# Reading a minibinder interface on a Treponema thioesterase

The target was a YbgC/YbaW family acyl-CoA thioester hydrolase from Treponema, and the binder was a 65-residue miniprotein.

Target sequence: MDFYVKNEITFPVEFYDVDTMRVVWHGNYVKYIEKARCALLNSVNFGYLEMEKCGTAFPVVDMKLKYVRSLRFGDTVRVISYLTEYENCIKIKYEIYNAESGELCTKAESTQMAMSIATSESSIVCPQIFIDNVKKYMEGK

Starting binder: HDVWIEATVRPAAGDPEAGTEFILRARVDPDGEVLEIIISGFIRDSLYYAELIDEFVEEIRELFQ

Modelled complex:
């Protein structure tokens, strides 16, 4: 898979993530990929604070989740995230594993569009600072 | 044989997400297990997505009881 940035995080399944059968709720995978997305964007110095500084928000406009195998309370979650588009929008693909078994649990994708905080107008071009940060990251690899 | 189920959500007036339309699609196996979810919409708050998904999954499970 072609990508510009790769990031990996791990964290435990929390008690409040699971249903009465100790299985992670379908919706809570959205929270897992949000953690992974934040970590990836922080690794290129374009987290929430940096977005605010350039007057830009990045609402999610599309999301896909494919559920292969459940995670349960007691499992350790491993999320690998891949930045696949950064110039026109932020597109990230995610792979969620059970860290102990190595089994794939969920595949996901998200798309974010740049939006001016002041005007609420969307843009098909990401802020130049973000584009430059990604290029700098790739050069330092 | 898997089926696709679709729902359109328009948040109520007063909701932070009011004024937008979200489309949820789920692929569901014959036993009522949700295998895939696609959301299209303009949402800032991932917690809102999580709640929408959980409500959608519960409604689907009720259909297959």

The binder's third strand lay alongside a target strand, and with its adjoining loop it formed a ladder of backbone hydrogen bonds running from the target's Val60 to Tyr67. The binder's helix rested against the target's Trp25, His26 and Gly27 and reached across to its Glu34.

All structures and binding changes here were computed, not measured, and reflect how a prediction model judged each interface. A script chose the substitutions. Each candidate was built on the best design so far and replaced it only if it came out ahead.

## 1. Ile39Val

Predicted affinity following Ile39Val turned out about the same. This binder strand residue kept its backbone hydrogen bond to the target's Met63. Valine is a smaller branched residue that also suits strands, which may explain the tolerance. The starting design stayed.

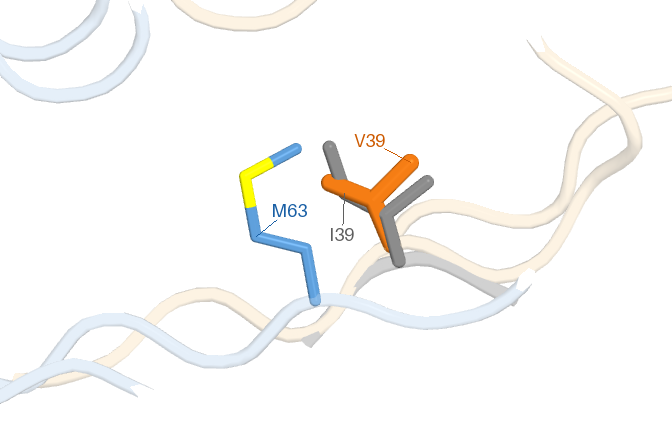
Ile39Val near the target's Met63, with the old side chain gray, the new one orange and target residues blue. The close-ups each come from a single predicted structure, whose polar contacts are dashed; the description keeps to bonds found in a majority of the models.

## 2. Ile37Leu/Glu58Val

Per the model, binding after Ile37Leu/Glu58Val moved neither up nor down. In the binder's strand, leucine preserved the backbone bond to the target's Leu65 and the contact with its Tyr67. In the helix, valine touched the target's Trp25 as glutamate had. With these contacts intact there was apparently little to choose between them, and neither substitution was kept.

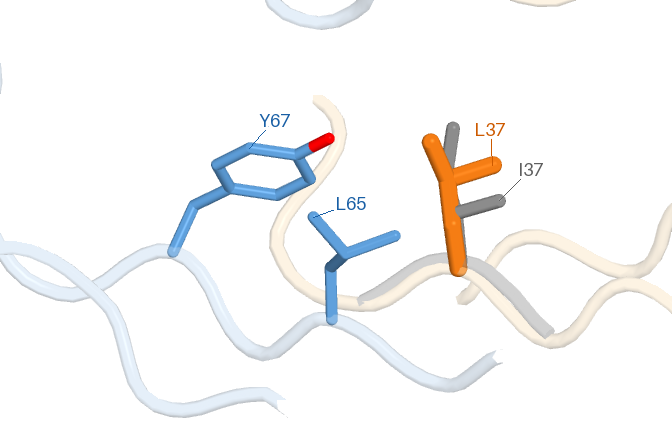
Ile37Leu beside the target's Leu65 and Tyr67.

## 3. Ile39Ala/Val57Leu

On a quick computed pass, Ile39Ala/Val57Leu seemed to hurt binding. The binder's Ala39 retained the strand bond to the target's Met63, while Leu57 in the helix reached the target's Trp25 as well as His26. Despite a few new contacts, the binder's Ala50 and Ile53 lost their hold on the target. The larger leucine may have nudged the helix away, though alanine could also have left the strand less well supported. The pair was dropped.

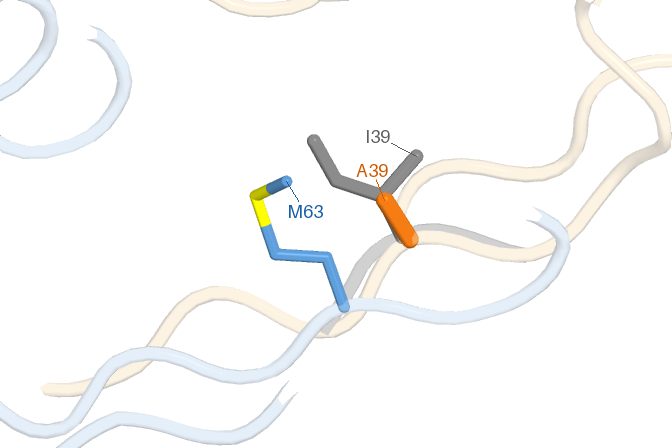
Ile39Ala next to the target's Met63.

## 4. Phe42Arg

My guess from the prediction was that Phe42Arg strengthened binding. In the loop after the binder's strand, phenylalanine had touched the target's Pro59, Val61 and Met115, and arginine kept only the first two. Its long stem can cover nonpolar groups while its charged tip stays in water, which might suit this spot, but the contacts alone did not explain the gain. This became the best design so far.

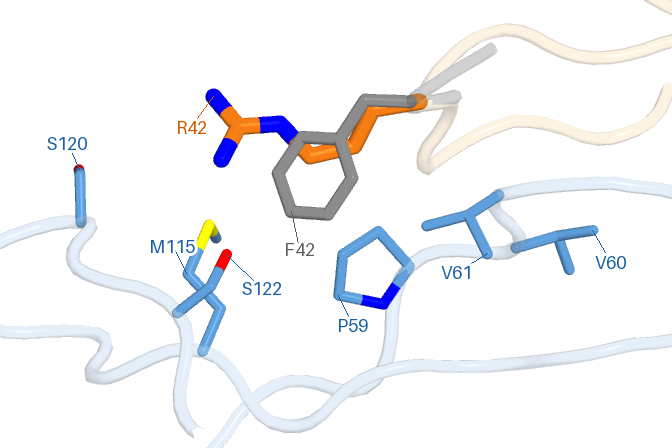
Phe42Arg among the target's Pro59, Val61, Met115 and Ser122.

## 5. Ile38Thr

Modelled affinity following Ile38Thr was essentially unchanged. Both side chains lay against the target's Lys64 from the binder's strand. Threonine keeps isoleucine's branching but adds a hydroxyl, so this position did not appear to need a purely hydrophobic residue. Isoleucine stayed.

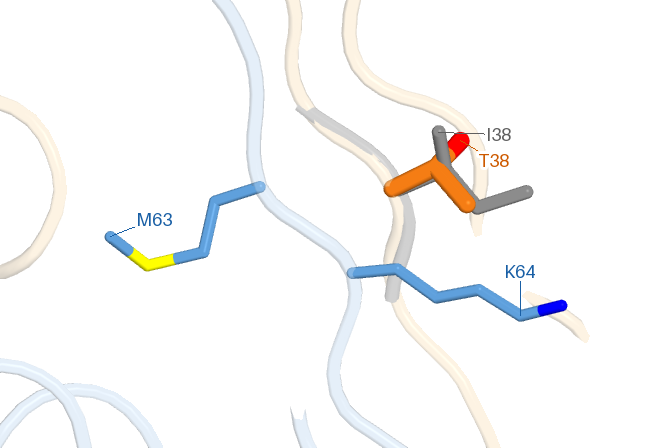
Ile38Thr by the target's Met63 and Lys64.

## 6. Leu35Ala/Arg42Phe

Per the model, Leu35Ala/Arg42Phe moved binding downward. The binder's Ala35 kept the strand's backbone bond to the target's Tyr67, and Phe42 in the loop regained the target's Met115. Undoing the earlier gain at position 42 could account for the decline, leaving alanine's effect uncertain. Both were discarded.

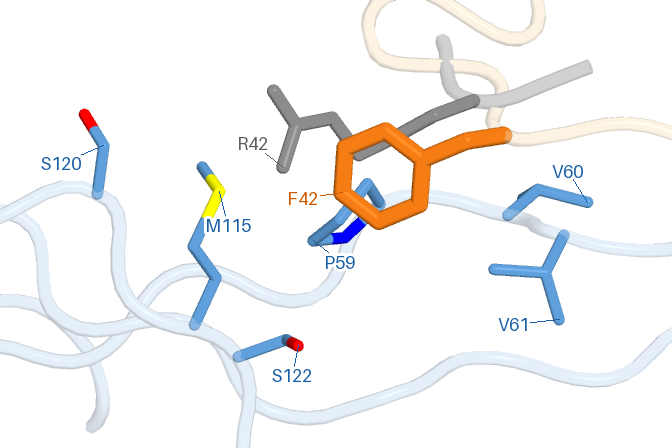
Arg42Phe near the target's Pro59, Val61 and Met115.

## 7. Tyr49Phe/Ala50Glu

A first look at the prediction for Tyr49Phe/Ala50Glu suggested weaker binding. In the binder's helix, Tyr49 had nestled against the target's Val30, Val60 and Met63, whereas phenylalanine found no lasting partner. Glu50 extended beyond the target's Gly27 to Val30 and Lys31, but the binder's Leu47 lost that lysine. The missing hydroxyl or crowding by glutamate could each have unsettled the helix, and neither change was kept.

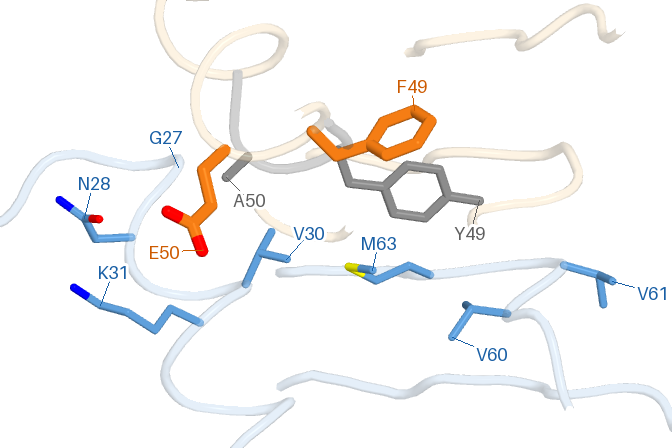
Tyr49Phe and Ala50Glu with the target's Gly27, Val30, Lys31, Val60 and Met63.

## 8. Val34Leu/Ile53Thr

My reading of the model was that Val34Leu/Ile53Thr weakened binding greatly. The binder's Leu34, in the loop before the strand, still touched the target's His26 and added its Tyr67. In the helix, Thr53 kept the target's Gly27 but lost His26, and the binder's Asp54 slipped off the target's Trp25. A smaller, polar residue may have covered the histidine poorly, although leucine could share the blame. The pair was rejected.

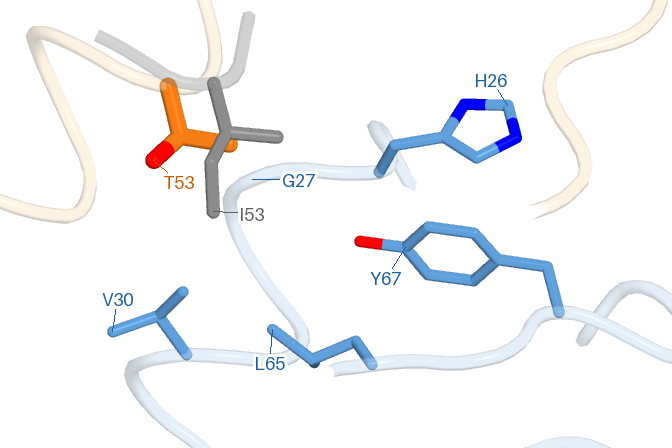
Ile53Thr facing the target's His26 and Gly27.

## 9. Glu36Lys

Predicted affinity following Glu36Lys turned out much lower. From the binder's strand, glutamate had lain against the target's Lys64 and Lys66, forming a salt bridge with the former. Lysine only grazed the target strand, and the binder's Leu47 again lost the target's Lys31. Replacing a negative charge with a positive one beside two lysines probably traded attraction for repulsion. Glutamate stayed.

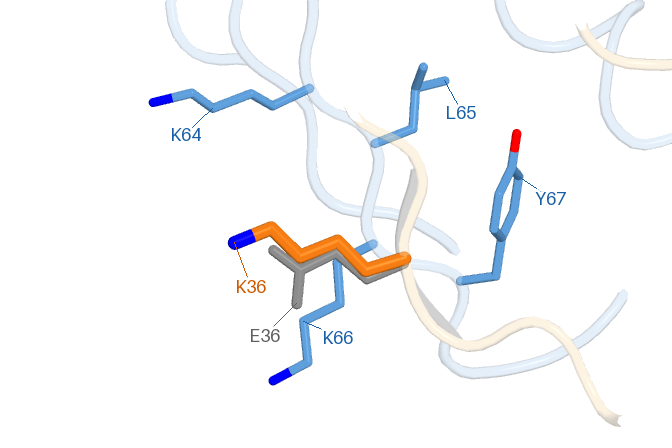
Glu36Lys beside the target's Lys64 and Lys66.

## 10. Leu47Phe/Asp54Asn

Per the model, binding after Leu47Phe/Asp54Asn moved upward. Both positions lie in the binder's helix. Phe47 touched the target's Lys31, as leucine had. Asn54 preserved the contact with the target's Trp25 and the hydrogen bond to its Gly27 backbone, settled against that glycine, and added a bond to its Asn28.

An amide can both donate and accept hydrogen bonds, which may suit this patch, while a phenyl ring offers a broader surface to a lysine's stem. Their contributions could not be separated, and both joined the best design so far.

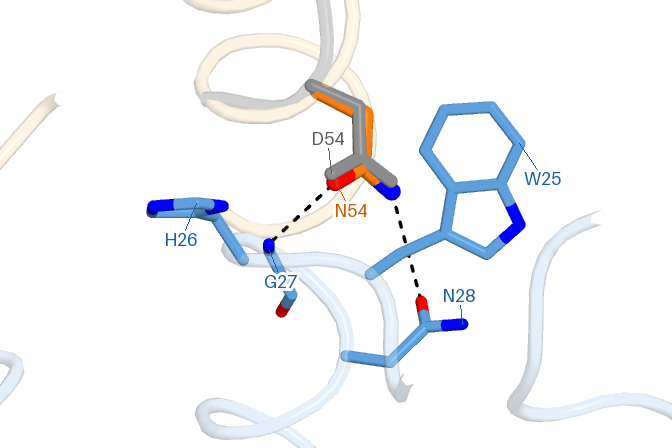
Asp54Asn with the target's Trp25, His26, Gly27 and Asn28.

## 11. Val34Thr/Ser46Asn

On a quick computed pass, Val34Thr/Ser46Asn seemed to hurt binding badly. The binder's loop residue 34 gave up its backbone bond and side-chain contact with the target's His26, touching the target's Val68 instead. Asn46 in the helix kept serine's hydrogen bond to the target's Glu34, but the binder's Tyr49 lost a bond to the target's Val61 backbone. The displaced loop looked the likelier cause, and both substitutions were dropped.

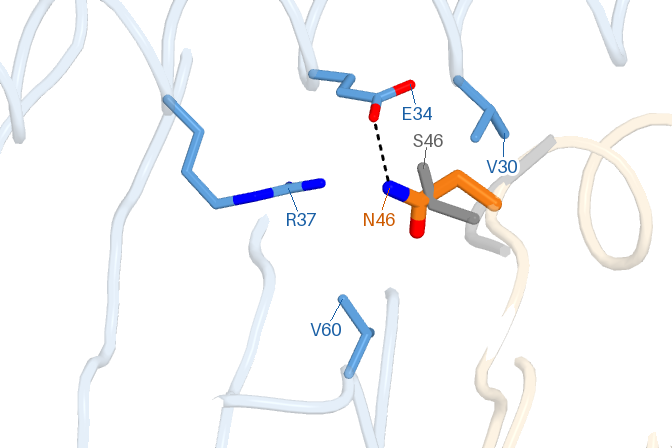
Ser46Asn near the target's Glu34 and Arg37.

## 12. Val34Arg/Arg42His

My guess from the prediction was that Val34Arg/Arg42His sharply weakened binding. The binder's Arg34 likewise left the target's His26 for Val68. In the other loop, Arg42 had by now acquired a hydrogen bond to the target's Ser122. The shorter histidine lost that bond and the target's Val61, keeping only Pro59. The binder's Glu36 and Tyr49 also shed contacts, suggesting disruption across the interface. Neither change survived.

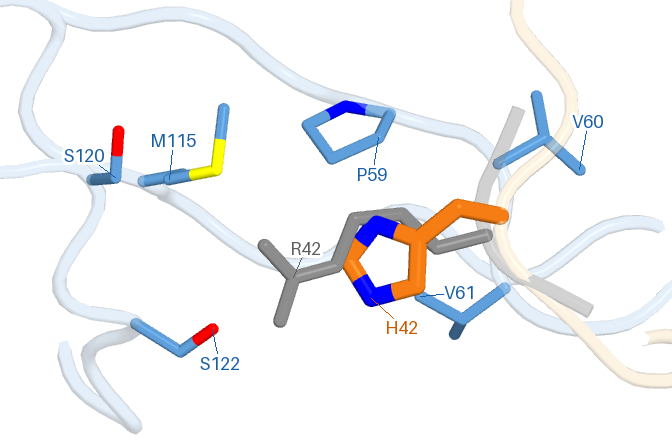
Arg42His among the target's Pro59, Val61 and Ser122.

## 13. Ile38Ala/Arg42His

Computed affinity following Ile38Ala/Arg42His came out lower. In the binder's strand, Ala38 scarcely reached the target's Lys64. His42 touched the target's Pro59 and Met115 but again missed Val61 and Ser122, and the binder's Ile39, Ile43 and Tyr49 each lost an interaction. Both replacements may simply have been too short, and neither was kept.

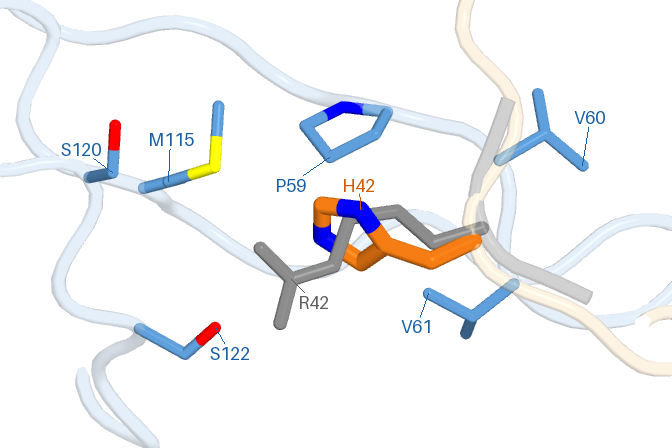
Arg42His with the target's Pro59, Val61, Met115 and Ser122.

## 14. Leu35Asp/Ile53Lys

Per the model, binding after Leu35Asp/Ile53Lys fell steeply. The binder's Leu35 had paired with the target's Tyr67 backbone, and Ile53 in the helix had covered the target's His26 and Gly27. The variant could not be placed reliably, so its contacts were unknown. Aspartate is a poor strand former, and burying a lysine is costly, so either might have contributed. The pair was discarded.

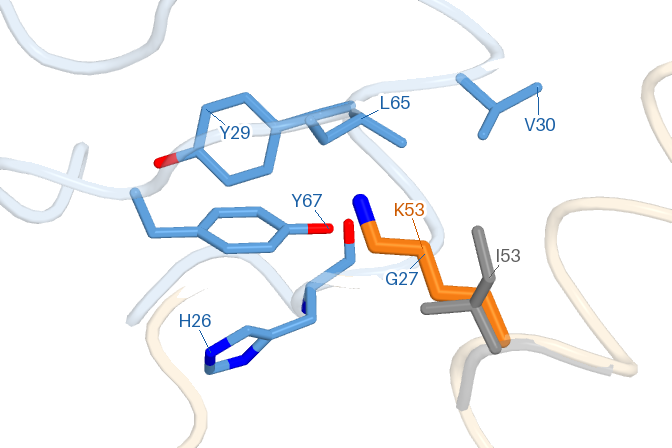
Ile53Lys laid onto the earlier design's pose, near the target's His26 and Gly27.

## 15. Leu35Asp/Ile39Val

A first look at the prediction for Leu35Asp/Ile39Val suggested a loss of binding. Both binder strand residues kept their backbone bonds, to the target's Tyr67 and Met63 respectively, but valine lacked the side-chain contact that isoleucine now made with Met63. The binder's Glu36 lost the target's Lys66, which sat near the binder's similarly charged Arg27. Since Ile39Val alone had been neutral in the starting design, aspartate was the stronger suspect. Both were dropped.

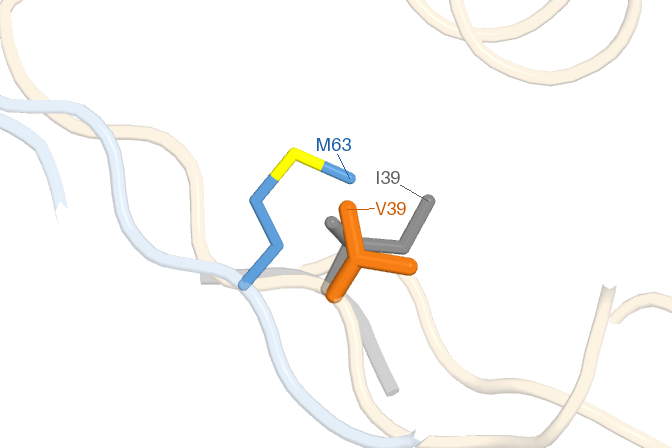
Ile39Val against the target's Met63.

## 16. Arg44Gln

My reading of the model was that Arg44Gln weakened binding. Neither residue at this binder loop position held a persistent contact with the target, so direct interactions offered no explanation. The binder's Ile43 lost its side-chain contact with the target's Val60, and Tyr49 lost its bond to the target's Val61, hinting at an indirect effect on the loop. Arginine stayed.

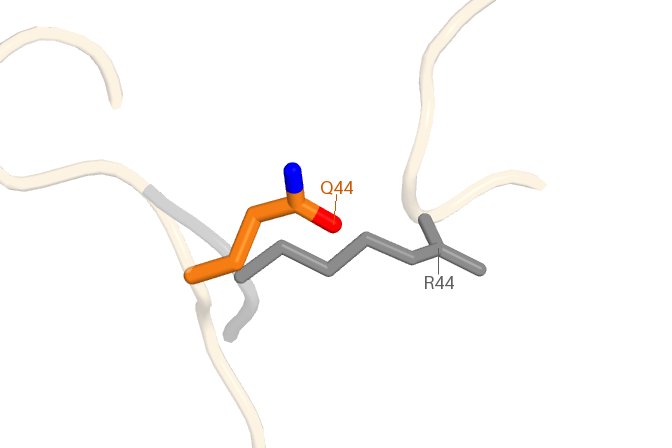
Arg44Gln, with no target residue close enough to be drawn.

## 17. Leu35Phe/Ala50Gly

Predicted affinity following Leu35Phe/Ala50Gly turned out lower. The binder's Phe35 preserved the strand bond to the target's Tyr67. In the helix, Gly50 only brushed the target's Gly27, where alanine had sat snugly, and the binder's Phe47 and Tyr49 each lost an interaction. Glycine removes a methyl group and tends to loosen helices, a plausible but unproven cause. Neither substitution was kept.

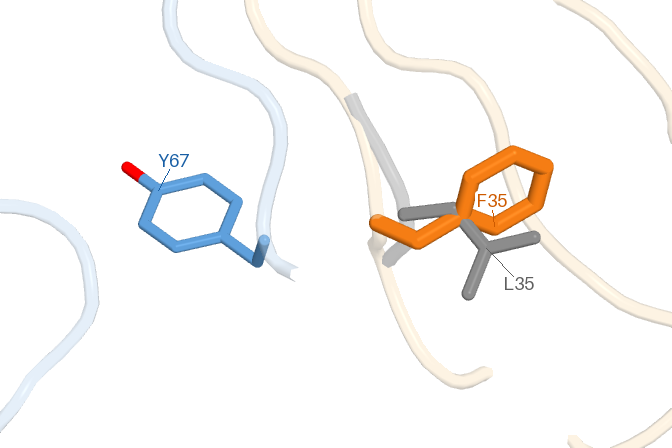
Leu35Phe beside the target's Tyr67.

## 18. Ile38Arg/Ile43Thr

Per the model, Ile38Arg/Ile43Thr moved binding upward. The binder's Arg38 still lay against the target's Lys64, despite bringing like charges together. Thr43 in the loop kept the backbone bond to the target's Val60 but gave up the side-chain contact.

The new contacts arose nearby. The binder's Arg44 reached the target's Met115, Ser46 bonded to the target's Arg37, and Tyr49 bonded to the target's Asp62 backbone. A smaller residue at 43 may have let the loop and helix settle closer, though neither change was tested alone. Both entered the best design so far.

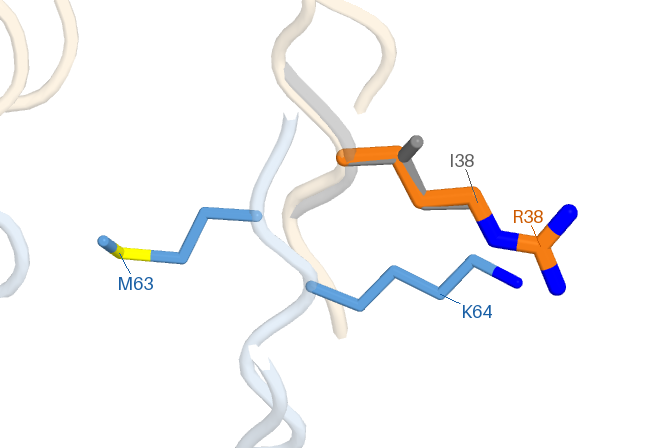
Ile38Arg next to the target's Met63 and Lys64.

## 19. Leu35Gln/Ser46Arg

On a quick computed pass, Leu35Gln/Ser46Arg seemed binding-neutral. The binder's Gln35 maintained the strand bond to the target's Tyr67. In the helix, Arg46 exchanged serine's hydrogen bonds to the target's Glu34 and Arg37 for simple contact with Glu34, which the binder's Phe47 stopped touching. Serine's bonds thus looked replaceable, unless glutamine offset their loss. The pair was not carried forward.

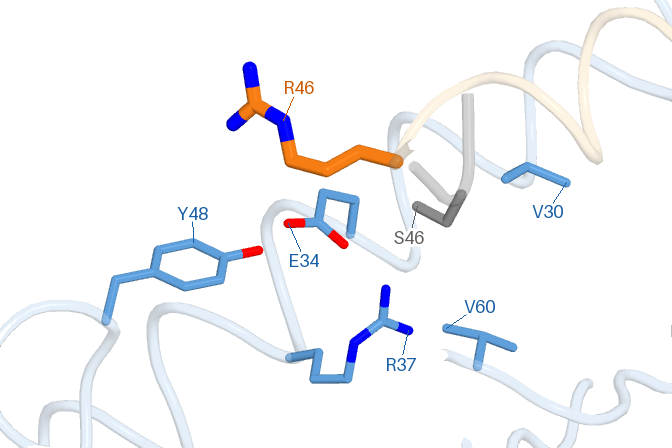
Ser46Arg near the target's Glu34 and Arg37.

## What this target wants from a binder

The best design overall was candidate 18, carrying Ile38Arg/Phe42Arg/Ile43Thr/Leu47Phe/Asp54Asn. It was predicted to bind far better than the starting design, with a confidently modelled interface.

Final binder: HDVWIEATVRPAAGDPEAGTEFILRARVDPDGEVLEIRISGRTRDSFYYAELINEFVEEIRELFQ

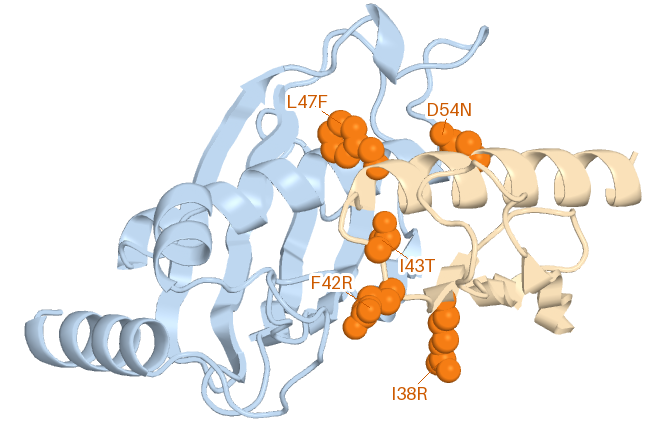
The final complex, with the target pale blue, the binder pale orange and the side chains that differ from the start as orange spheres.

The predictions favored an intact backbone ladder from binder positions 35, 37, 39, 41 and 43 to the target's Val60–Tyr67 stretch. Along it, conservative hydrophobic swaps were tolerated at 37 and 39, and position 38 accepted isoleucine, threonine or arginine. Glutamate suited binder position 36, beside the target's Lys64 and Lys66. Arginine was preferred at 42, where its length spanned the target's Pro59, Val61 and Ser122, and it also outperformed glutamine at 44.

Around the target's His26 and Gly27, the predictions favored keeping the binder's nonpolar Val34, Ala50 and Ile53, with Tyr49 bridging to the target strand. Every candidate that changed one of these fared worse, although always with a second substitution present. Asn54 and Phe47 in the binder helped as a pair, as did Arg38 and Thr43.

The clearest thing to avoid was lysine at binder position 36. With less certainty, the predictions also argued against aspartate at 35, histidine at 42, polar residues at 53, and anything that pulled the binder's residue 34 away from the target's His26.